Scientist: The target here is a WXG100 family type VII secretion target from Streptomycetaceae, and the binder is a 63-residue minibinder. I'd like to learn what improves a design against it, starting from these two chains.

Target sequence: MSDMGISVTYSGLTTAADGIGTSAQHIASHLEDVKQHVNRVVATWEGAAKEAYAPKQAEWNRHAAHLHETLLKVEKAVREAAEHYHHTDKRNADRWR

Starting design: MSISEEIAEILEKVLNEELDKIEKRLNGSDLFEEVREEANAILKYARKLKESLIKNLKDILDK

A model of the two together, with the target as the first chain:
């Protein structure tokens, strides 16, 4: 069996993991943009309406962070798969040399 | 046509575009089937979180 085939799979999986991470970061950036926009809108509100939204904004922000963290778990799963291929290839080469 | 509906629709569109990119990369990868299934389950949960975020954003902005 050629080690070149395993090396291509590792490179392909790490490239996919990098792309997933990029998309996760794009999502985090969009969520942050919306957070800042909401802050600007709420800053123009007065009285009880403004005070009622502070906990709702905090909850939204926490859930937005949770979405980003969840997507990072998808990236991690792909990257760990790539690492298992890499370790398997290296260990086998060492044993048969 | 409220401002909150426009913001939520724009956010949902861009989030779906990025989630679709993640899904394409995941499913186009040379992963063991068990890993692909686990990663897709996590992504499905992420899509449910996105739906909740959009709904809650509309609730925040409509007041």
């Amino acid at each position: 069996m050629s080690d070149m085939g395993i090396s291509v799979t590792y490179s392909g999986l790490t490239t996919a993991a990098d792309g997933i991470g990029t998309s996760a970061q794009h999502i985090a950036s969009h969520l942050e943009d919306v957070k800042q926009h909401v802050n600007r809108v709420v800053a123009t509100w007065e009285g009880a309406a403004k005070e009622a939204y502070a906990p709702k904004q905090a909850e939204w922000n926490r859930h937005a962070a949770h979405l980003h963290e969840t997507l990072l778990k998808v990236e991690k799963a792909v990257r760990e798969a790539a690492e298992h291929y890499h370790h398997t290839d290296k260990r086998n080469a060492d044993r048969w040399r | 046509m409220s401002i909150s509906e426009e913001i939520a629709e724009i956010l949902e569109k861009v989030l779906n575009e990025e989630l679709d990119k993640i899904e394409k990369r995941l499913n186009g990868s040379d992963l063991f089937e068990e890993v692909r299934e686990e990663a897709n389950a996590i992504l499905k949960y992420a899509r449910k979180l996105k739906e909740s975020l959009i709904k809650n954003l509309k609730d925040i902005l409509d007041k």

How does the starting design sit?

Colleague: It is two helices joined by a loop, lying against the target's helices. Along binder helix 1, Ile7, Leu11, Val14, Leu15, Leu19 and Ile22 face the target, mostly meeting nonpolar side chains and histidines. Glu18 sits among them and hydrogen-bonds to the target's Ser23 and His26. In the loop, Leu31 rests on the target's Leu13 and Val78. On helix 2, Leu49, Leu53, Leu57 and Ile60 cover a patch around the target's Trp60, His63 and Leu67, while Tyr45 hydrogen-bonds to His66. Near the binder's C-terminus, Asp59 forms a salt bridge with the target's Lys56.

Every structure and every effect on binding discussed here is computed, taken from a structure prediction model's scoring of the interface, and none is measured.

Scientist: Take the middle of helix 1 first. What does the edit L15K do?

Colleague: It ranks far worse, so the starting design remains the best design so far. Leu15 rests against the target's Ile27. With lysine there, the model no longer places the binder with confidence, so there are no new contacts to read. A likely reason is that a positive charge is a poor partner for a nonpolar isoleucine.

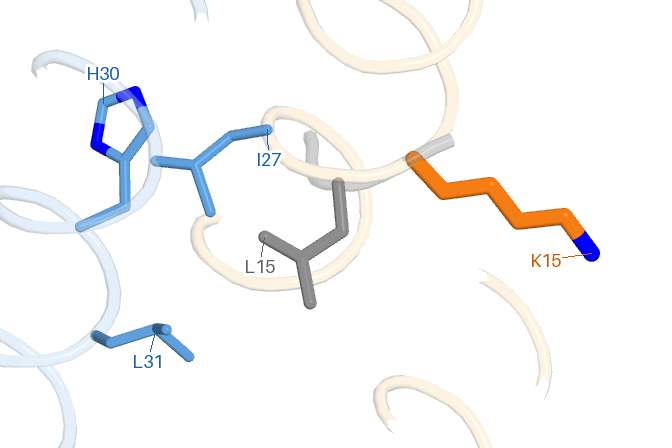
Close-up of L15K, with the old side chain gray, the new one orange and the target's Ile27, His30 and Leu31 blue. Each close-up shows one of several predicted models, with close polar atoms joined by dashes; the description keeps to bonds found in a majority of the models.

Scientist: The next variant changes both helices at once: E18Y in helix 1 and L53D in helix 2. How does that pair fare?

Colleague: The pair scores far below the best design so far, and neither edit is kept. Glu18 had hydrogen bonds to the target's Ser23 and His26, and Leu53 was packed among Trp60, His63, Ala64 and Leu67, with its backbone also bonded to Trp60. The model finds no reliable placement for the double variant. Putting a charged aspartate into a largely nonpolar patch probably hurts, but the two edits came together, so the damage can't be divided between them.

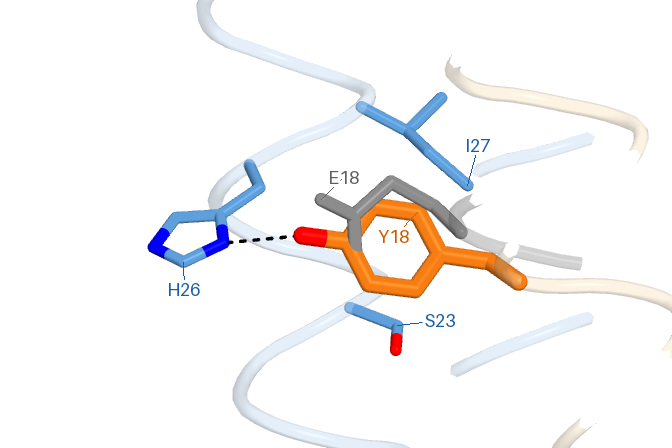
Close-up of E18Y, showing the target's Ser23, His26 and Ile27.

Scientist: What about a subtler edit on helix 2, L49I?

Colleague: This variant is a better predicted binder, and L49I is carried forward. Leu49 touches the target's His66 and Leu67. Ile49 keeps both and adds His63 and Thr70, although Leu57 elsewhere loses its contact with Trp60. Both side chains are nonpolar and equal in size, so the gain plausibly comes from isoleucine's different shape reaching more of the surface.

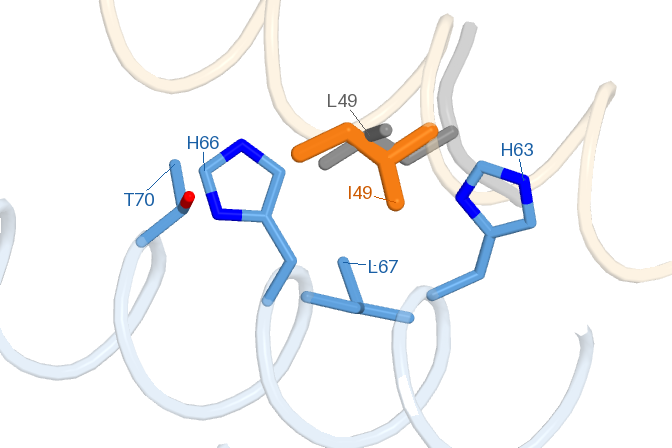
Close-up of L49I against the target's His63, His66, Leu67 and Thr70.

Scientist: One turn earlier on that helix is Tyr45. What happens with Y45E?

Colleague: It comes out behind in the prediction, so Tyr45 stays. The tyrosine both hydrogen-bonds to the target's His66 and packs against it. Glu45 hardly reaches that histidine, and the hydrogen bond is gone. The simplest inference is that glutamate can't replace the contact surface of an aromatic ring.

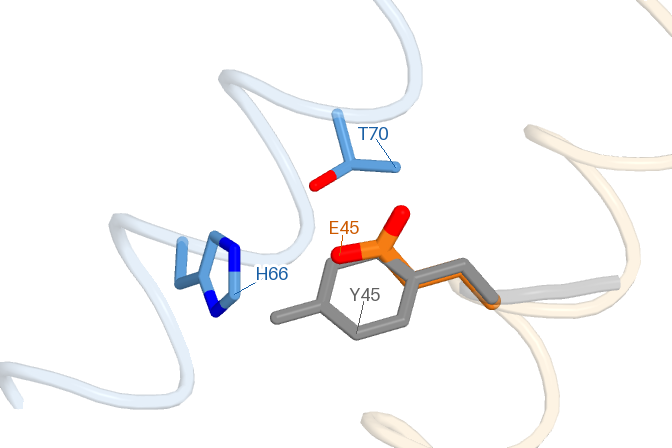
Close-up of Y45E, with the target's His66 and Thr70 drawn.

Scientist: Now the loop. How does L31K do?

Colleague: It ranks worse, and the best design so far is unchanged. Leu31 sits on the target's Leu13, whereas Lys31 turns up against Val8 and Thr9. The surroundings shift too: Phe32 trades Tyr85 for Leu13, Asp30 loses a hydrogen bond to Thr9, and Ala46 loses Leu71, while Ser52 gains His63. Lysine's charge probably makes it a weak substitute for leucine beside a nonpolar partner.

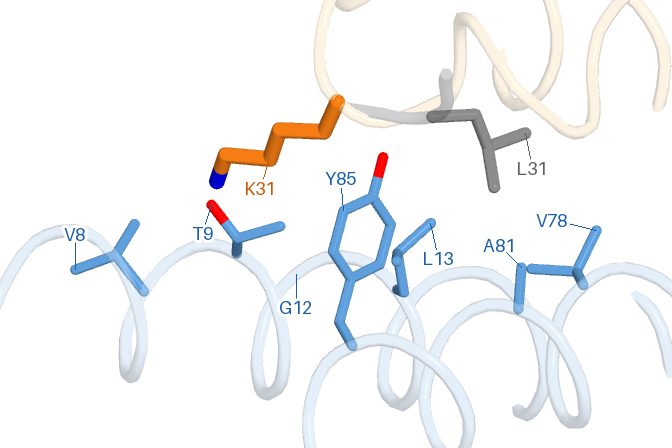
Close-up of L31K, with the target's Val8, Thr9, Gly12, Leu13, Val78, Ala81 and Tyr85.

Scientist: Another pair: L53F in helix 2 and K63E at the binder's C-terminal end. What is the result?

Colleague: The double variant is a far poorer predicted binder, and both edits are dropped. Phe53 still packs on the target's Leu31, Trp60, His63, Ala64 and Leu67, but the backbone hydrogen bond to Trp60 disappears. Glu63 makes no lasting contact, where Lys63 had lightly touched Lys56. Leu19 also loses Leu71, and Ile60 loses Trp60, though Leu57 gains it. Phenylalanine's extra bulk may disturb the fit, but this pair can't show which edit is responsible.

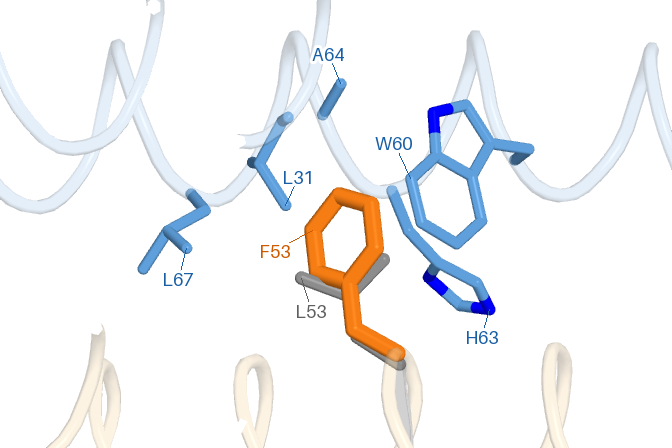
Close-up of L53F, with the target's Leu31, Trp60, His63, Ala64 and Leu67.

Scientist: And position 63 by itself, with K63Q?

Colleague: K63Q comes out ahead in the prediction and joins L49I in the best design so far. The direct contact hardly changes, since lysine and glutamine both only graze the target's Lys56. What does change is charge: glutamine is neutral, which would remove a repulsion between two lysines. Away from the edit, the backbone of Asp30 gains a hydrogen bond to the target's Tyr85.

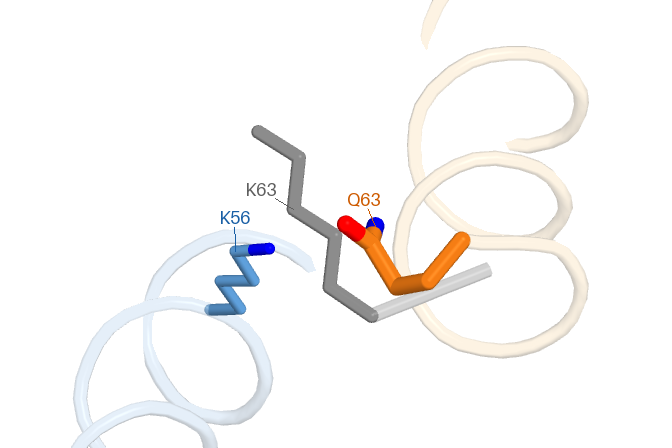
Close-up of K63Q beside the target's Lys56.

Scientist: Next, R25L near the end of helix 1, combined with D59N near the end of helix 2?

Colleague: Together they rank far worse, so Arg25 and Asp59 both stay. Arg25 lies across the target's Ala16, Gly19 and Ile20, and Asp59 is close to Lys56. The model can't settle on a pose for the variant. Asparagine lacks the negative charge that suits a lysine neighbour, which may contribute, but the share due to R25L is unknown.

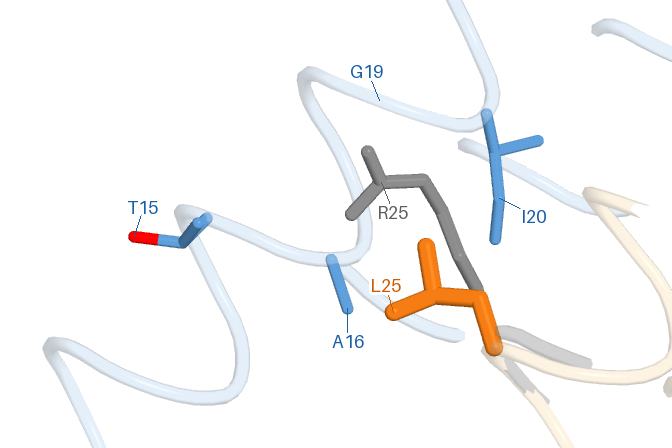
Close-up of R25L, laid onto the earlier design's pose, with the target's Thr15, Ala16, Gly19 and Ile20.

Scientist: Does a larger side chain work at position 57 in helix 2, as in L57F?

Colleague: It scores far below the best design so far, and Leu57 is retained. Phe57 keeps the contact with the target's Val34 and adds Val38. Leu15 also gains Leu31, and Gln63 now packs on Lys56. Against that, Leu11 loses His30 and Asp30 loses its backbone bond to Tyr85. These changes don't account for so large a drop; the added bulk may be poorly accommodated, but that is a guess.

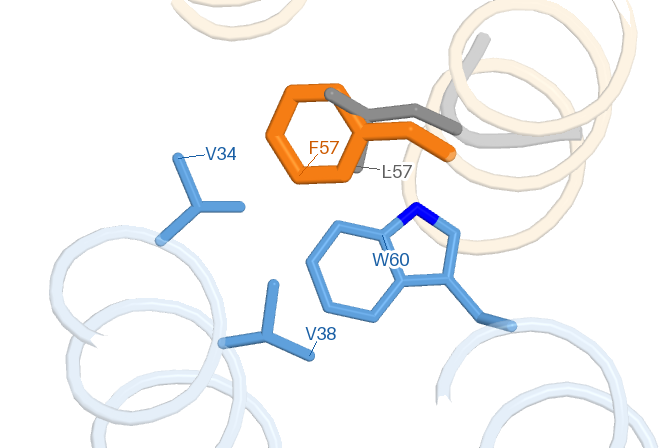
Close-up of L57F, with the target's Val34, Val38 and Trp60.

Scientist: Then E12D, on helix 1?

Colleague: It ranks about level with the best design so far and is not carried forward. Neither Glu12 nor Asp12 has a steady contact with the target, and both are negatively charged, so a flat result is reasonable. The Asp30 backbone bond to the target's Tyr85 vanishes here without a clear penalty, which suggests that it counts for little.

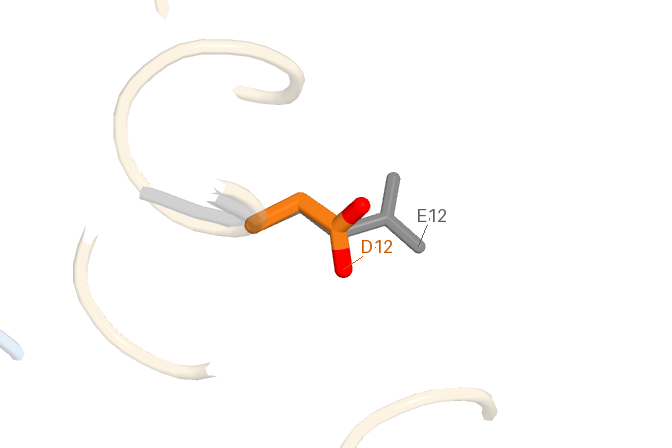
Close-up of E12D, where no target residue is near enough to be drawn.

Scientist: Position 18 again, this time alone and with a small polar residue: E18S?

Colleague: This variant is a far poorer predicted binder, and Glu18 stays. Glu18 hydrogen-bonds to the target's Ser23 and His26 and packs on both, as well as on Ile27. Ser18 keeps only Ile27. Ile7 loses His37, Leu11 loses His30 and Leu31 loses Val78, while Leu15 gains Leu31. Serine is polar but short and uncharged, so it probably can't replace what glutamate does here.

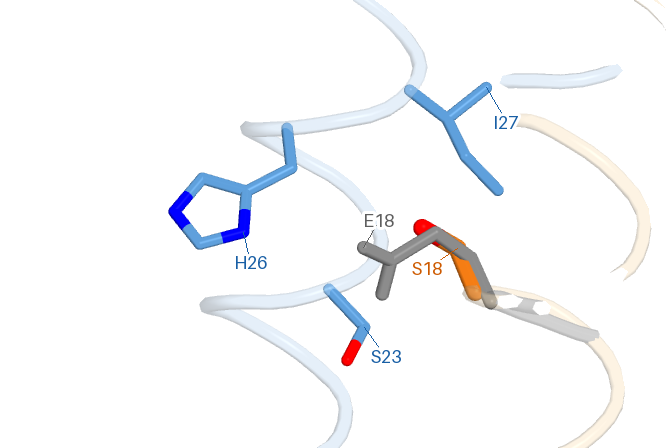
Close-up of E18S, with the target's Ser23, His26 and Ile27.

Scientist: Back in the loop, what if Leu31 becomes a smaller nonpolar residue, L31V?

Colleague: L31V ranks worse, leaving leucine in place. Val31 still meets the target's Leu13 but loses Val78. Nearby Val35 picks up Val78 and Ala81, while Ala46 loses Leu71 and the Asp30 backbone bond to Tyr85 goes. Valine is smaller than leucine, so it likely fills this spot less completely.

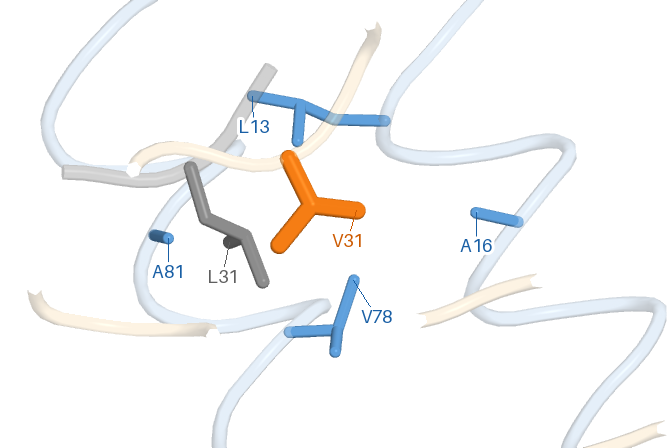
Close-up of L31V, with the target's Leu13, Ala16, Val78 and Ala81.

Scientist: And Arg25 on its own, as R25H?

Colleague: It scores below the best design so far, so arginine remains. His25 touches the same three target residues, Ala16, Gly19 and Ile20, and Leu15 even gains Leu31. The contacts therefore don't explain the loss. Histidine is shorter and carries less positive charge than arginine, and either difference could matter.

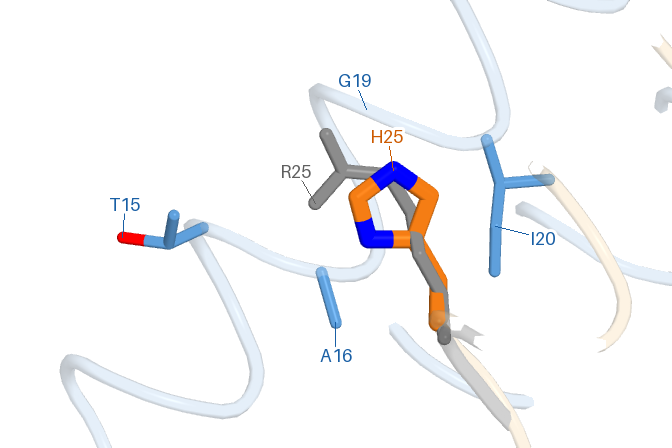
Close-up of R25H, with the target's Thr15, Ala16, Gly19 and Ile20.

Scientist: Another two-helix variant: V14K in helix 1 with I42W in helix 2. How does it do?

Colleague: The pair is a better predicted binder, and both edits are carried forward alongside L49I and K63Q. Lys14 packs on the target's His30, just as Val14 did. Trp42 leaves Val74 and covers Thr70 and Lys73 instead, and Leu15 gains Leu31. Tryptophan's large aromatic surface may help over that mixed patch, but nothing separates its effect from that of V14K.

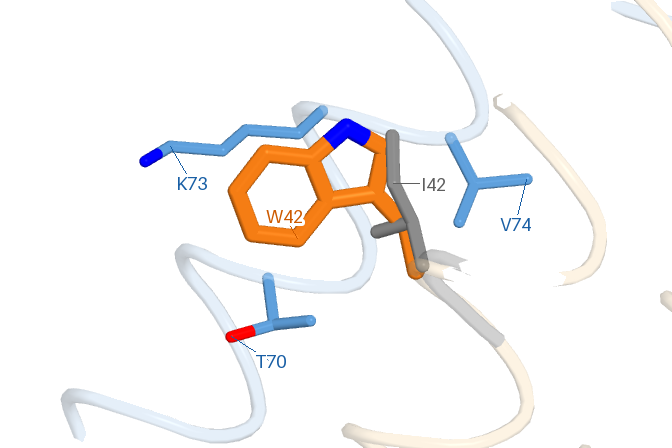
Close-up of I42W, with the target's Thr70, Lys73 and Val74.

Scientist: What about a big aromatic at position 18, E18W?

Colleague: It comes out far behind in the prediction, and Glu18 is kept. Trp18 still packs on the target's Ser23, His26 and Ile27, yet both hydrogen bonds are lost. Ser52 gains His63 and Asn56 gains Glu59, without rescuing the variant. Since the packing survives, the missing polar interactions are the likeliest cause.

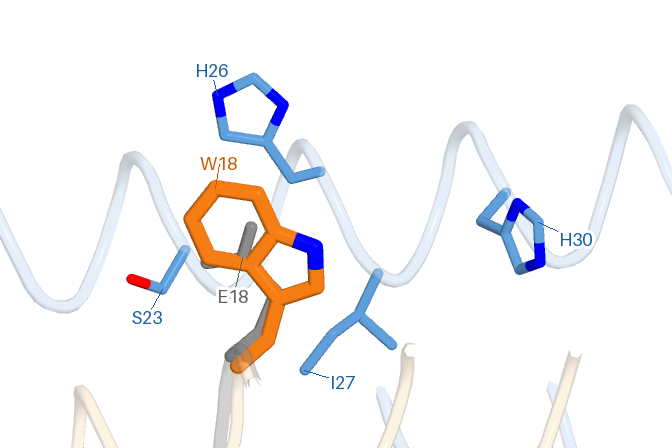
Close-up of E18W, with the target's Ser23, His26, Ile27 and His30.

Scientist: And R25N together with L53Q?

Colleague: That variant ranks far worse, and neither edit is adopted. Asn25 loses the target's Gly19. Gln53 keeps Trp60 and His63 but gives up Leu31, Ala64, Leu67 and the backbone bond to Trp60. Leu19 also loses Leu71, and Ile60 loses Trp60. A polar glutamine probably suits the nonpolar part of that patch badly, although R25N may share the blame.

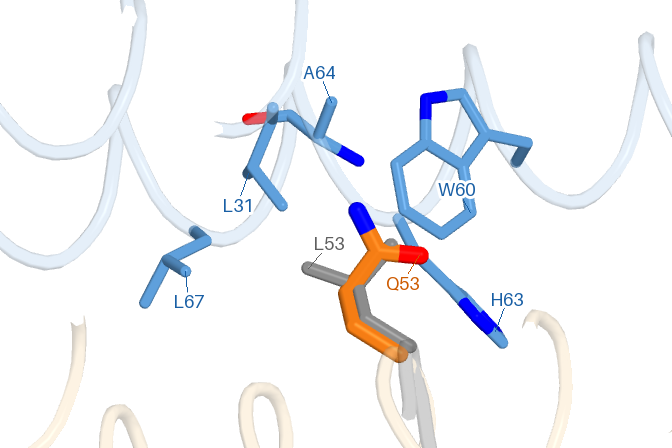
Close-up of L53Q, with the target's Leu31, Trp60, His63, Ala64 and Leu67.

Scientist: So which design finishes as the overall best?

Colleague: The one carrying V14K, I42W, L49I and K63Q, which is predicted to be a far better binder than the starting design.

Final design: MSISEEIAEILEKKLNEELDKIEKRLNGSDLFEEVREEANAWLKYARKIKESLIKNLKDILDQ

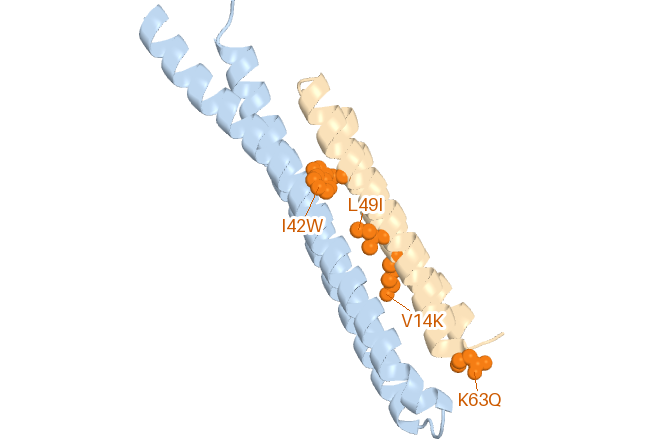
The whole final complex, with the target pale blue, the binder pale orange and the side chains that differ from the start as orange spheres.

Scientist: What, then, does this target want from a binder?

Colleague: The predictions favor a nonpolar core with a few well-placed polar contacts. On helix 1, keep a nonpolar residue at 15, against the target's Ile27, and avoid lysine there. Keep glutamate at 18 for Ser23 and His26: serine and tryptophan each fail alone, and tyrosine fails in a pair. Arginine is favored at 25, since histidine alone ranks worse; leucine and asparagine were tried only in losing pairs.

In the loop, position 31 wants leucine near the target's Leu13 and Val78, rather than a charged lysine or a smaller valine. On helix 2, isoleucine suits 49, tyrosine suits 45 beside His66, and leucine suits 57, where phenylalanine ranks far worse. Leucine also looks best at 53, in the patch around Trp60 and Leu67, though aspartate, phenylalanine and glutamine were each tested only alongside another edit.

Near the target's Lys56, a neutral glutamine at 63 is favored over lysine. Keeping Asp59 for its salt bridge there is sensible but not tested separately. Lysine at 14 and tryptophan at 42 are favored as a pair, with their individual worth still open.